Target, a thioredoxin family protein from Microbacteriaceae: MKLLFFASSFCEPCIQTRAVLDQASTLVPALTIAELDAVSHEAEAERAGIRSTPTVIVLDQDDAEVFRAEGVPTLNQVLVALAKAV

Starting nanobody (VHH): EVQLVESGGGLVQPGGSLRLSCAASGSISDFYAMAWYRQAPGKGRELVAGITSDDRIKYADSVKGRFTISRDNAKNTLYLQMNSLRPEDTAVYYCAFQTRSSGDRLSKDYWGQGTLVTVSS

Predicted complex (target, then binder):
């Protein structure tokens, strides 16, 4: 299962989100996280329809999106999304 | 482990100036972004100014023209020159360093302990 984390520099909510995702990574060792700076990865952000940072996207084994959060997600929201992606 | 130490805070009258410094110790070869944040009593933490490793600079609108961020890569030191200080600039100021993400690694945020700036007559 994969998680895309779109972030930007100088973004306080992104810092909070990174802490949540670090906790999720600890609890779910099979989790793969790709952190993408939305400015440096503008084309990828546009293809994913990113409107703001932070944005967290969970993908299943077939790379289908099963969860998206704009803003700071809770750890529980992330863990539930990861369970759907199994 | 990286440790960040702020200095230069204090009490100053409105219209005055202060220069904040943030020295990083330890191994810090992978820094991507460096910033000053502040937190006034009872408020959330907000960005004041930031600078990236490729010298992109951002200021909060409330400090543009009054504050200048700079860095010295040889000394691993971040600076904030604060001019024309106002009472609303009163806050604890924190430096933060962010590492570059790579592969399946999240970037990492490092924070200083904070230095108090009080602007009052």
């Amino acid at each position: 299962m994969k998680l895309l984390f779109f972030a930007s520099s100088f973004c306080e909510p992104c810092i909070q989100t990174r802490a949540v995702l670090d906790q999720a990574s600890t609890l779910v060792p099979a989790l793969t996280i790709a952190e993408l700076d939305a400015v440096s990865h503008e084309a990828e952000a546009e293809r994913a329809g990113i409107r703001s940072t932070p944005t967290v996207i969970v993908l299943d084994q077939d790379d289908a999106e099963v969860f998206r959060a704009e803003g700071v997600p809770t750890l529980n929201q992330v863990l539930v999304a990861l369970a759907k992606a199994v | 482990e990286v440790q960040l130490v702020e200095s230069g805070g204090g009490l100053v009258q409105p219209g005055g100036s202060l220069r904040l410094s943030c020295a990083a110790s330890g191994s810090i070869s992978d820094f991507y972004a460096m910033a000053w944040y502040r937190q006034a009593p009872g408020k959330g933490r907000e960005l004041v100014a930031g600078i990236t490793s490729d010298d992109r600079i951002k200021y909060a609108d409330s400090v543009k023209g009054r504050f200048t961020i700079s860095r010295d890569n040889a000394k691993n030191t971040l600076y904030l020159q604060m001019n024309s200080l106002r009472p609303e600039d009163t806050a604890v100021y924190y430096c933060a360093f962010q590492t570059r993400s790579s592969g399946d690694r999240l970037s990492k945020d490092y924070w200083g302990q904070g230095t108090l700036v009080t602007v009052s007559s």

All structures and outcomes here come from prediction, with nothing measured at the bench. Residues are numbered sequentially along each chain, not by an antibody scheme.

At the site, the target's loop residue Phe10 sits among binder Ala33, Ala35, Leu47, Thr52 and Lys58. A target helix presents Glu12, Ile15 and Arg18 to binder Arg45, Trp111 and Asp109. CDR3 hydrogen-bonds to target Glu35, on a strand, and sets its Leu106 between helix and sheet.

The first variant, A33F/G50A, enlarges CDR1's Ala33, which rests against target Phe10, and CDR2's Gly50, which grazes it. This is expected to hurt badly. No reliable pose emerges, perhaps because the added bulk leaves too little room for the target's ring.

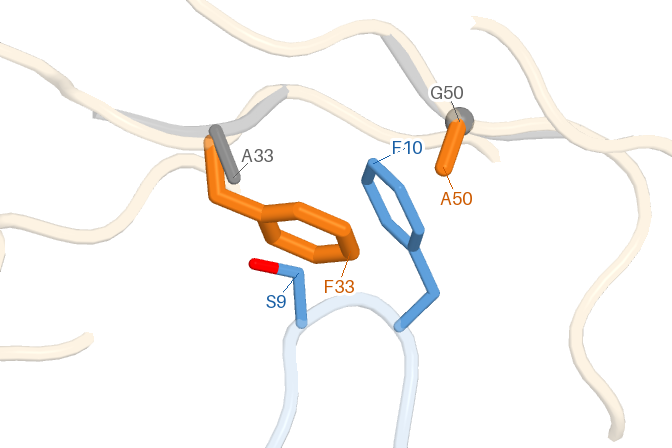
A33F/G50A on the earlier pose near target Ser9 and Phe10, with old side chains gray, new ones orange and target residues blue. Each close-up shows one of several predicted models, with close polar atoms joined by dashes; the description keeps to bonds found in a majority of the models.

D104M replaces a CDR3 aspartate that only brushes target Thr32 and Ile33. The swap is expected to help, and it is kept. Methionine lies against Thr32, where a flexible nonpolar chain probably suits the threonine methyl better than a carboxylate does.

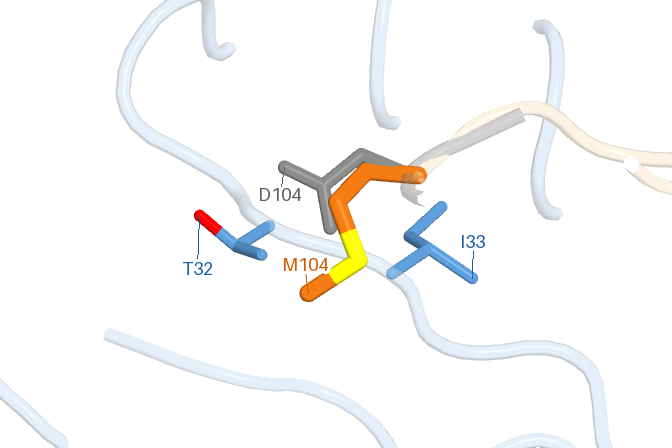
D104M beside target Thr32 and Ile33.

In Y32F/S101G/G103Y, CDR1's Tyr32 by now only skims target Ser9 and Asp37, while in CDR3 Ser101 leans on target Glu35 and Gly103 has no steady partner. Together the swaps are expected to help, giving a new best design so far. Phe32 meets target Asp37, Gly101 nearly lets go of Glu35, and Tyr103 lies against target Leu36 and Glu44, hydrogen-bonding to the latter. Binder Tyr37 leaves target Glu12, but binder Ser102 and Arg105 gain backbone-to-backbone hydrogen bonds with target Glu35 and Ile33. This strand-like pairing may explain the gain, though no single swap can be credited.

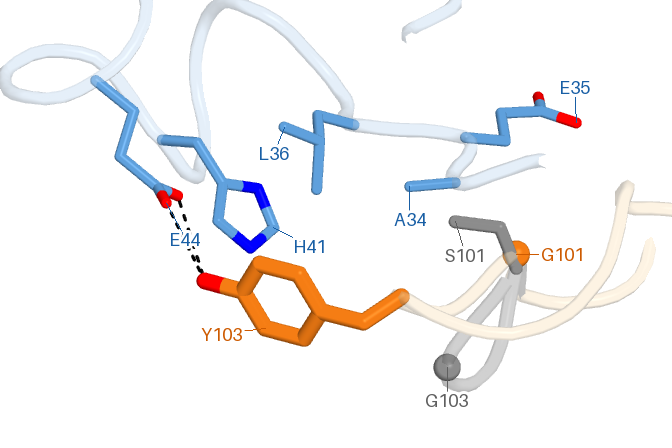
G103Y and S101G near target Ala34, Glu35, Leu36, His41 and Glu44, with the old binder laid onto the new pose.

L106T shortens the CDR3 leucine lodged among target Phe5, Arg18, Leu21, Asp22 and Ile33. It is expected to hurt. Threonine keeps Arg18 and Ile33 and adds target Glu35, while binder Arg56 picks up target Val39. The small polar side chain probably underfills a largely hydrophobic pocket.

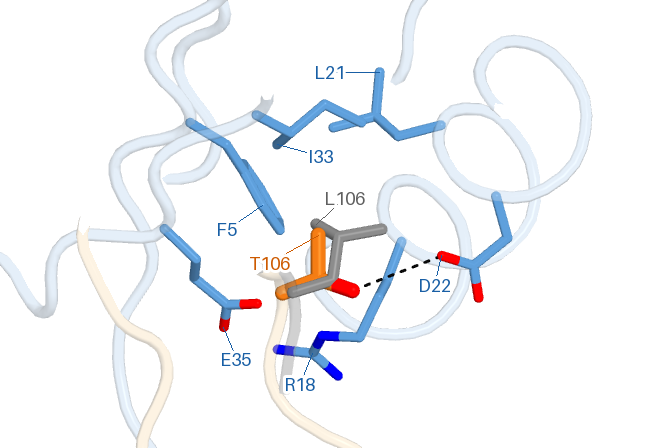
L106T among target Phe5, Arg18, Leu21, Asp22, Ile33 and Glu35.

Next door, S107D alters a serine that hydrogen-bonds to target Arg18 and Glu35. The expectation is that it hurts severely. The nanobody adopts a different pose, in which Asp107 has no lasting contact, plausibly because Glu35 repels the new charge.

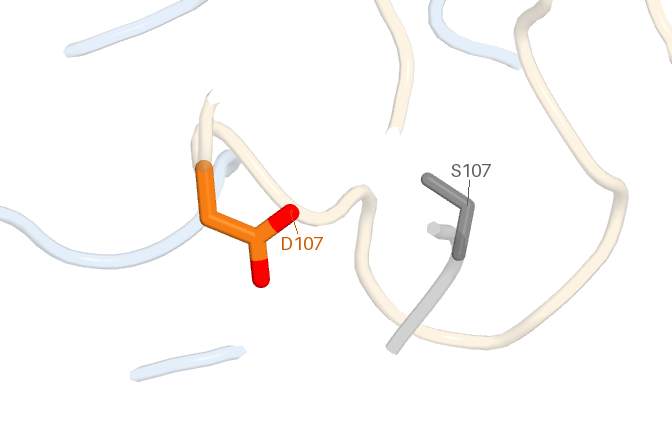
S107D, with the old binder laid onto the new pose and no target residue close enough to draw.

Y103H/L106Y/D109W changes three CDR3 residues: the tyrosine on target Leu36 and Glu44, the pocket leucine, and the aspartate that touches target Ile15 and forms a salt bridge with Arg18. The trio is expected to hurt greatly. The binder cannot be placed with confidence; a crowded pocket and a lost charge pair are both possible causes.

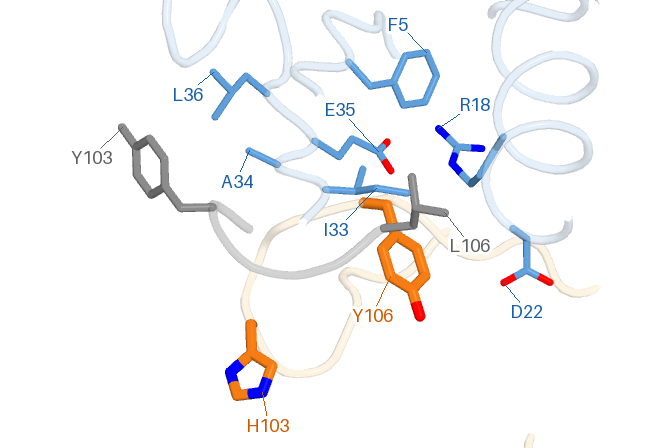
L106Y and Y103H on the earlier pose, near target Phe5, Arg18, Asp22 and Ile33 through Leu36.

G50S changes only the CDR2 glycine at the edge of target Phe10. This is expected to hurt a great deal. No convincing pose remains, suggesting that glycine matters for the space it leaves or the backbone shape it allows.

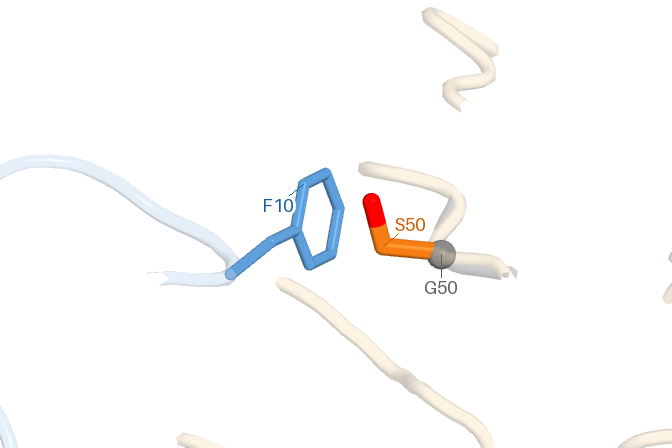
G50S on the earlier pose beside target Phe10.

With G101D, a CDR3 glycine in faint contact with target Glu35 becomes an acid. The swap is expected to hurt. Asp101 presses on Glu35 and hydrogen-bonds to the backbone of target Asp37, but binder Tyr103 and Met104 lose their packing on target Glu44 and Thr32, and binder Ser107 its hydrogen bond to target Arg18. The local gain seems to unsettle the rest of the loop.

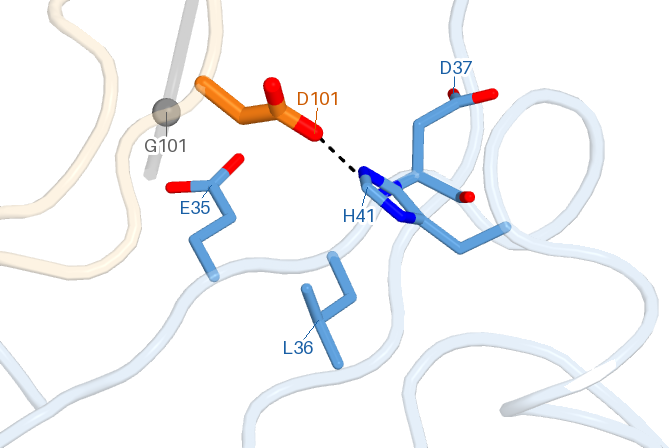
G101D near target Glu35, Leu36, Asp37 and His41.

D109Y puts a ring in place of the aspartate that touches target Ile15 and pairs with Arg18. It is expected to hurt substantially. Tyrosine still contacts both residues but cannot form the salt bridge, so packing apparently does not make up for charge.

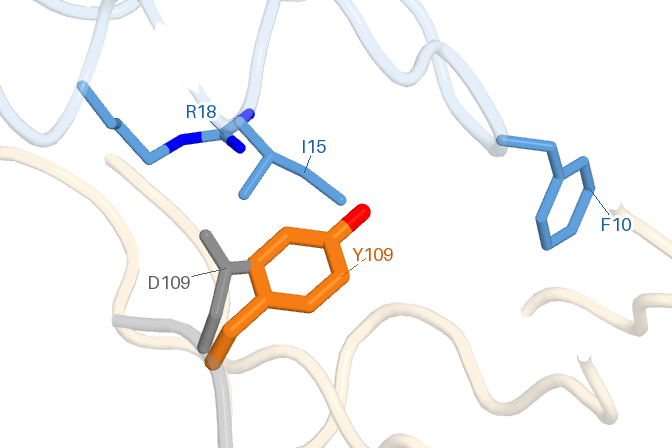
D109Y with target Phe10, Ile15 and Arg18.

M34R/Y103R replaces CDR1's Met34, marginally in contact with target Phe10, and the tyrosine on target Leu36 and Glu44. The pair is expected to hurt badly. Arg34 remains marginal, while Arg103 keeps Leu36 and forms a salt bridge with Glu44, so the contacts do not explain the result. Position 34 usually faces the nanobody core, where a charge could be disruptive.

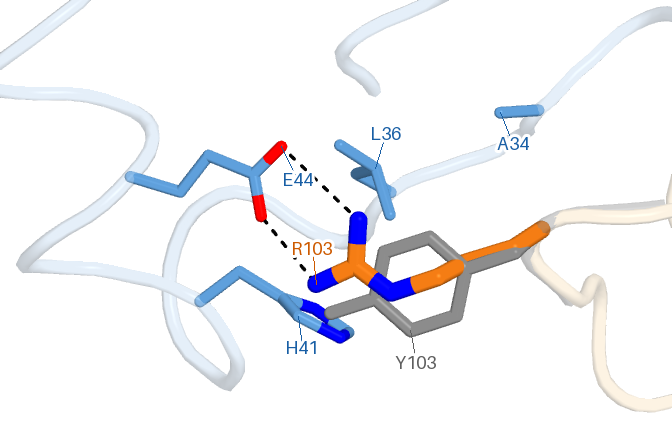
Y103R near target Ala34, Leu36, His41 and Glu44.

A33V/G50Q/G101A enlarges two residues bordering target Phe10 and the glycine that skims target Glu35. This combination is expected to hurt severely. It yields no dependable pose, which fits crowding around Phe10, although the swaps cannot be separated.

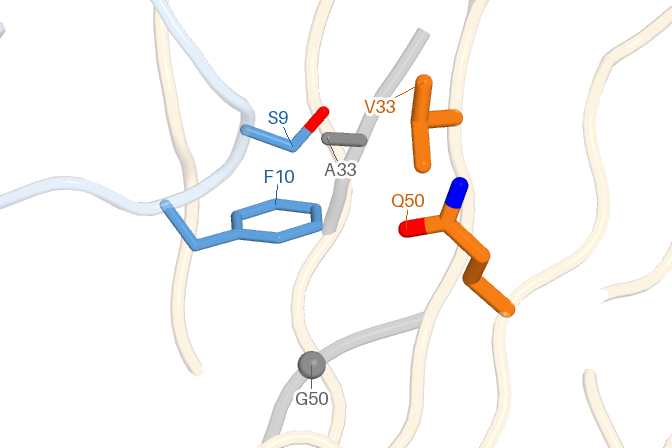
A33V and G50Q beside target Ser9 and Phe10.

S102Y/D109E alters the serine whose backbone pairs with target Glu35 and the aspartate bridging to target Arg18. These swaps are expected to hurt greatly, and the binder's placement becomes uncertain. Glutamate retains the charge, so its extra length, the tyrosine's bulk, or both may be responsible.

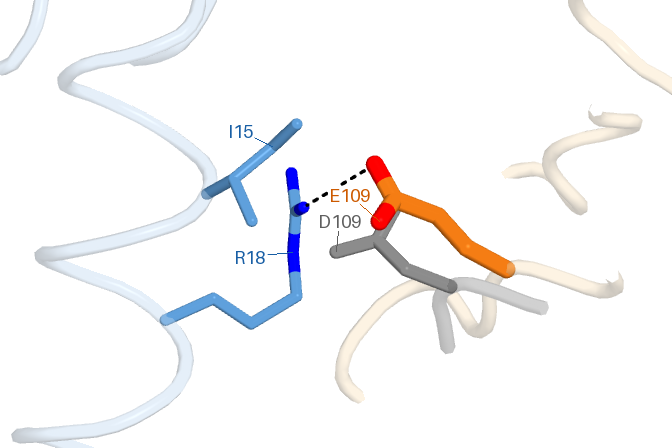
D109E beside target Ile15 and Arg18.

S102D/S107G changes the same backbone-paired serine, along with the one hydrogen-bonded to target Arg18 and Glu35. The variant is expected to help and becomes the best design so far. Both positions keep their backbone bonds to Glu35, binder Tyr37 gains contact with target Glu12 and Ile15, and binder Gln98 reaches Arg18. The hydroxyl at 107 appears dispensable, and the pair may let the binder settle better against the helix.

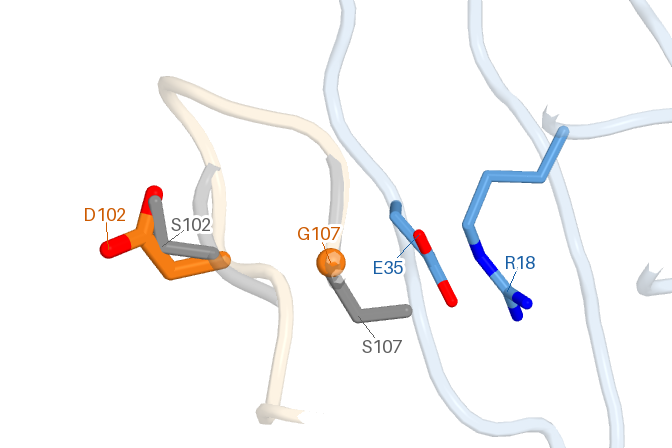
S107G and S102D with target Arg18 and Glu35.

F32Q/G50M/Q98E replaces the phenylalanine on target Asp37, the glycine by target Phe10 and the CDR3 glutamine on target Arg18. The set is expected to hurt a great deal. No trustworthy pose results; given G50S, losing the glycine could be enough.

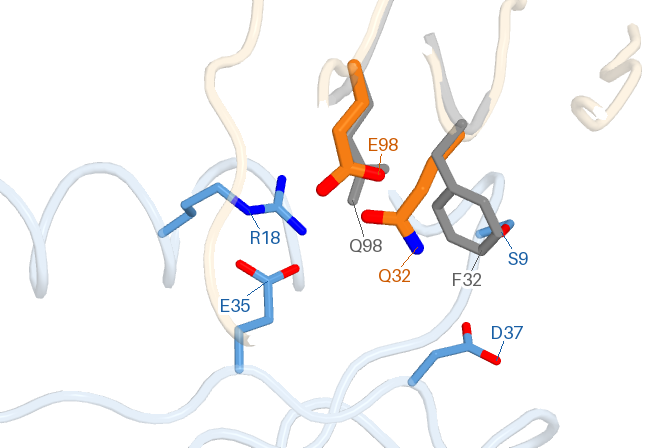
Q98E and F32Q on the earlier pose, near target Ser9, Arg18, Glu35 and Asp37.

D102I puts a branched hydrophobic residue where the binder's backbone pairs with target Glu35. It is expected to hurt badly. That pairing disappears, binder Tyr103 loses target Leu36 and its hydrogen bond to Glu44, and binder Gln98 leaves target Arg18. Tyr103 now meets target Ala34, and binder Met104 pairs its backbone with target Ile33. Isoleucine seems to shift the loop along the strand.

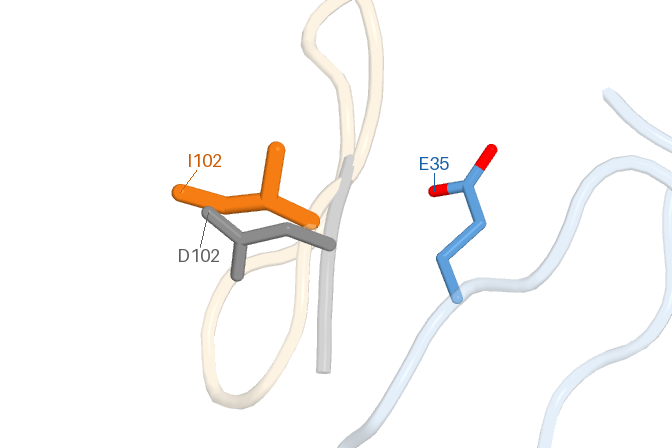
D102I beside target Glu35.

In G50A/I51V/G107F, two CDR2 residues at the fringe of target Phe10 change along with the glycine whose backbone bonds to target Glu35. The changes are expected to hurt severely. The complex has no credible pose, possibly because both glycines occupy tight spaces.

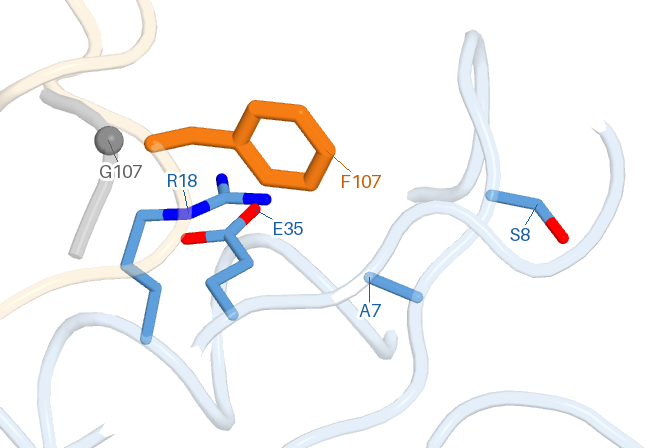
G107F on the earlier pose, near target Ala7, Ser8, Arg18 and Glu35.

G107A adds a methyl to that same CDR3 glycine beside target Glu35. This swap is expected to help and is carried forward. Alanine preserves the backbone bond and rests against target Arg18, though binder Gln98 loses its contact there. The methyl probably fills a small gap.

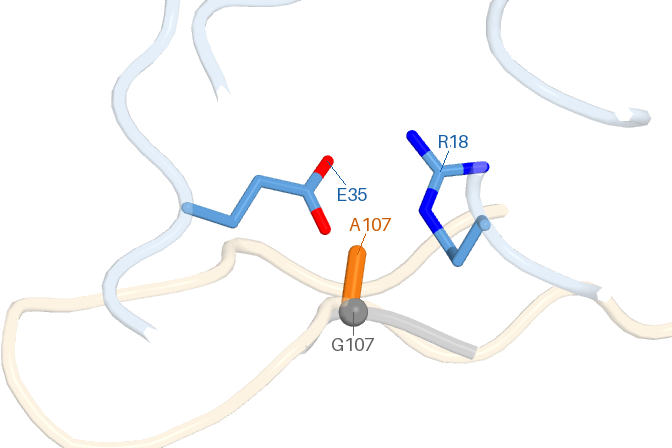
G107A with target Arg18 and Glu35.

L106I moves the branch point of the leucine held by target Phe5, Arg18, Leu21, Asp22 and Ile33. The isomer is expected to hurt. It trades Asp22 for target Glu35, and binder Met104 comes off target Thr32, suggesting that shape matters here as well as hydrophobicity.

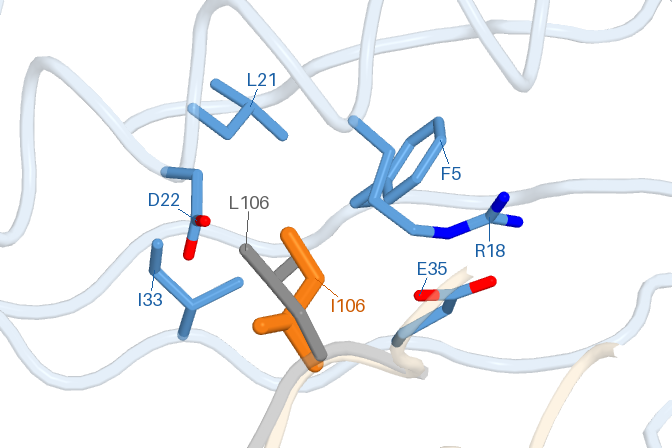
L106I among target Phe5, Arg18, Leu21, Asp22, Ile33 and Glu35.

T52L/L106Y/D109Q changes the CDR2 threonine against target Phe10, the pocket leucine and the aspartate paired with target Arg18. Together they are expected to hurt greatly. No reliable pose is found, and added bulk or the missing charge could each account for that.

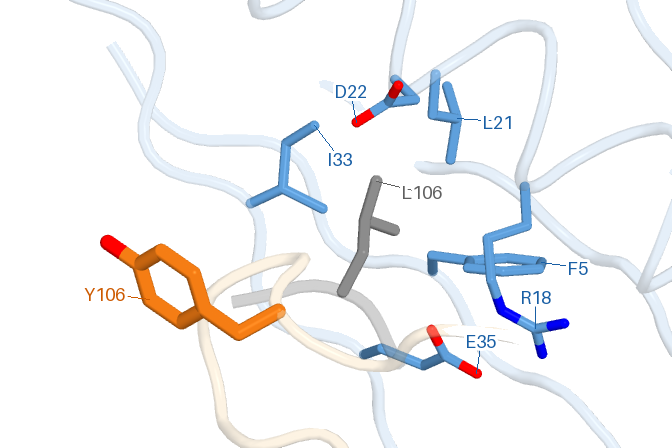
L106Y on the earlier pose, among target Phe5, Arg18, Leu21, Asp22, Ile33 and Glu35.

The best design overall carries Y32F/S101G/S102D/G103Y/D104M/S107A and has a confidently modelled interface, predicted to be far better than the starting one: EVQLVESGGGLVQPGGSLRLSCAASGSISDFFAMAWYRQAPGKGRELVAGITSDDRIKYADSVKGRFTISRDNAKNTLYLQMNSLRPEDTAVYYCAFQTRGDYMRLAKDYWGQGTLVTVSS

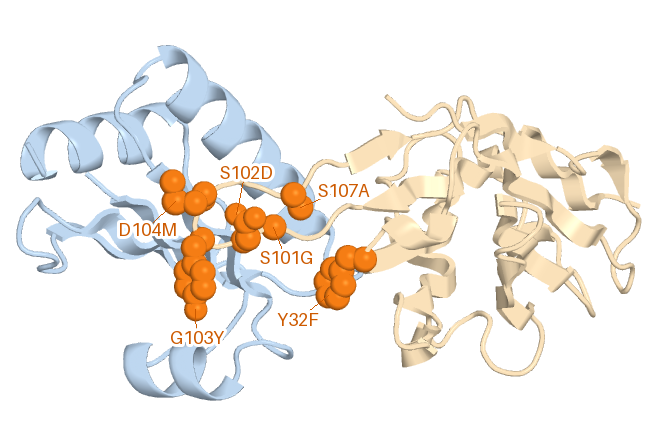
The final complex, with the target pale blue, the binder pale orange and side chains that differ from the start as orange spheres.

The predictions favor a binder whose CDR3 runs along the target's strand, with the backbone at binder positions 102, 105 and 107 bonding to target Glu35 and Ile33. They favor leucine at 106 for the pocket between helix and sheet, aspartate at 109 for target Arg18, tyrosine at 103 for target Leu36 and Glu44, and methionine at 104 for target Thr32. Between these anchors, small residues do best: glycine at 101, aspartate or serine at 102, and alanine at 107. Around target Phe10, they favor keeping the binder's original cradle, including Ala33 and especially Gly50. They disfavor added bulk in that cradle, an acid at 101 or 107, a large hydrophobic residue at 102, a reshaped side chain at 106 and loss of the salt bridge at 109.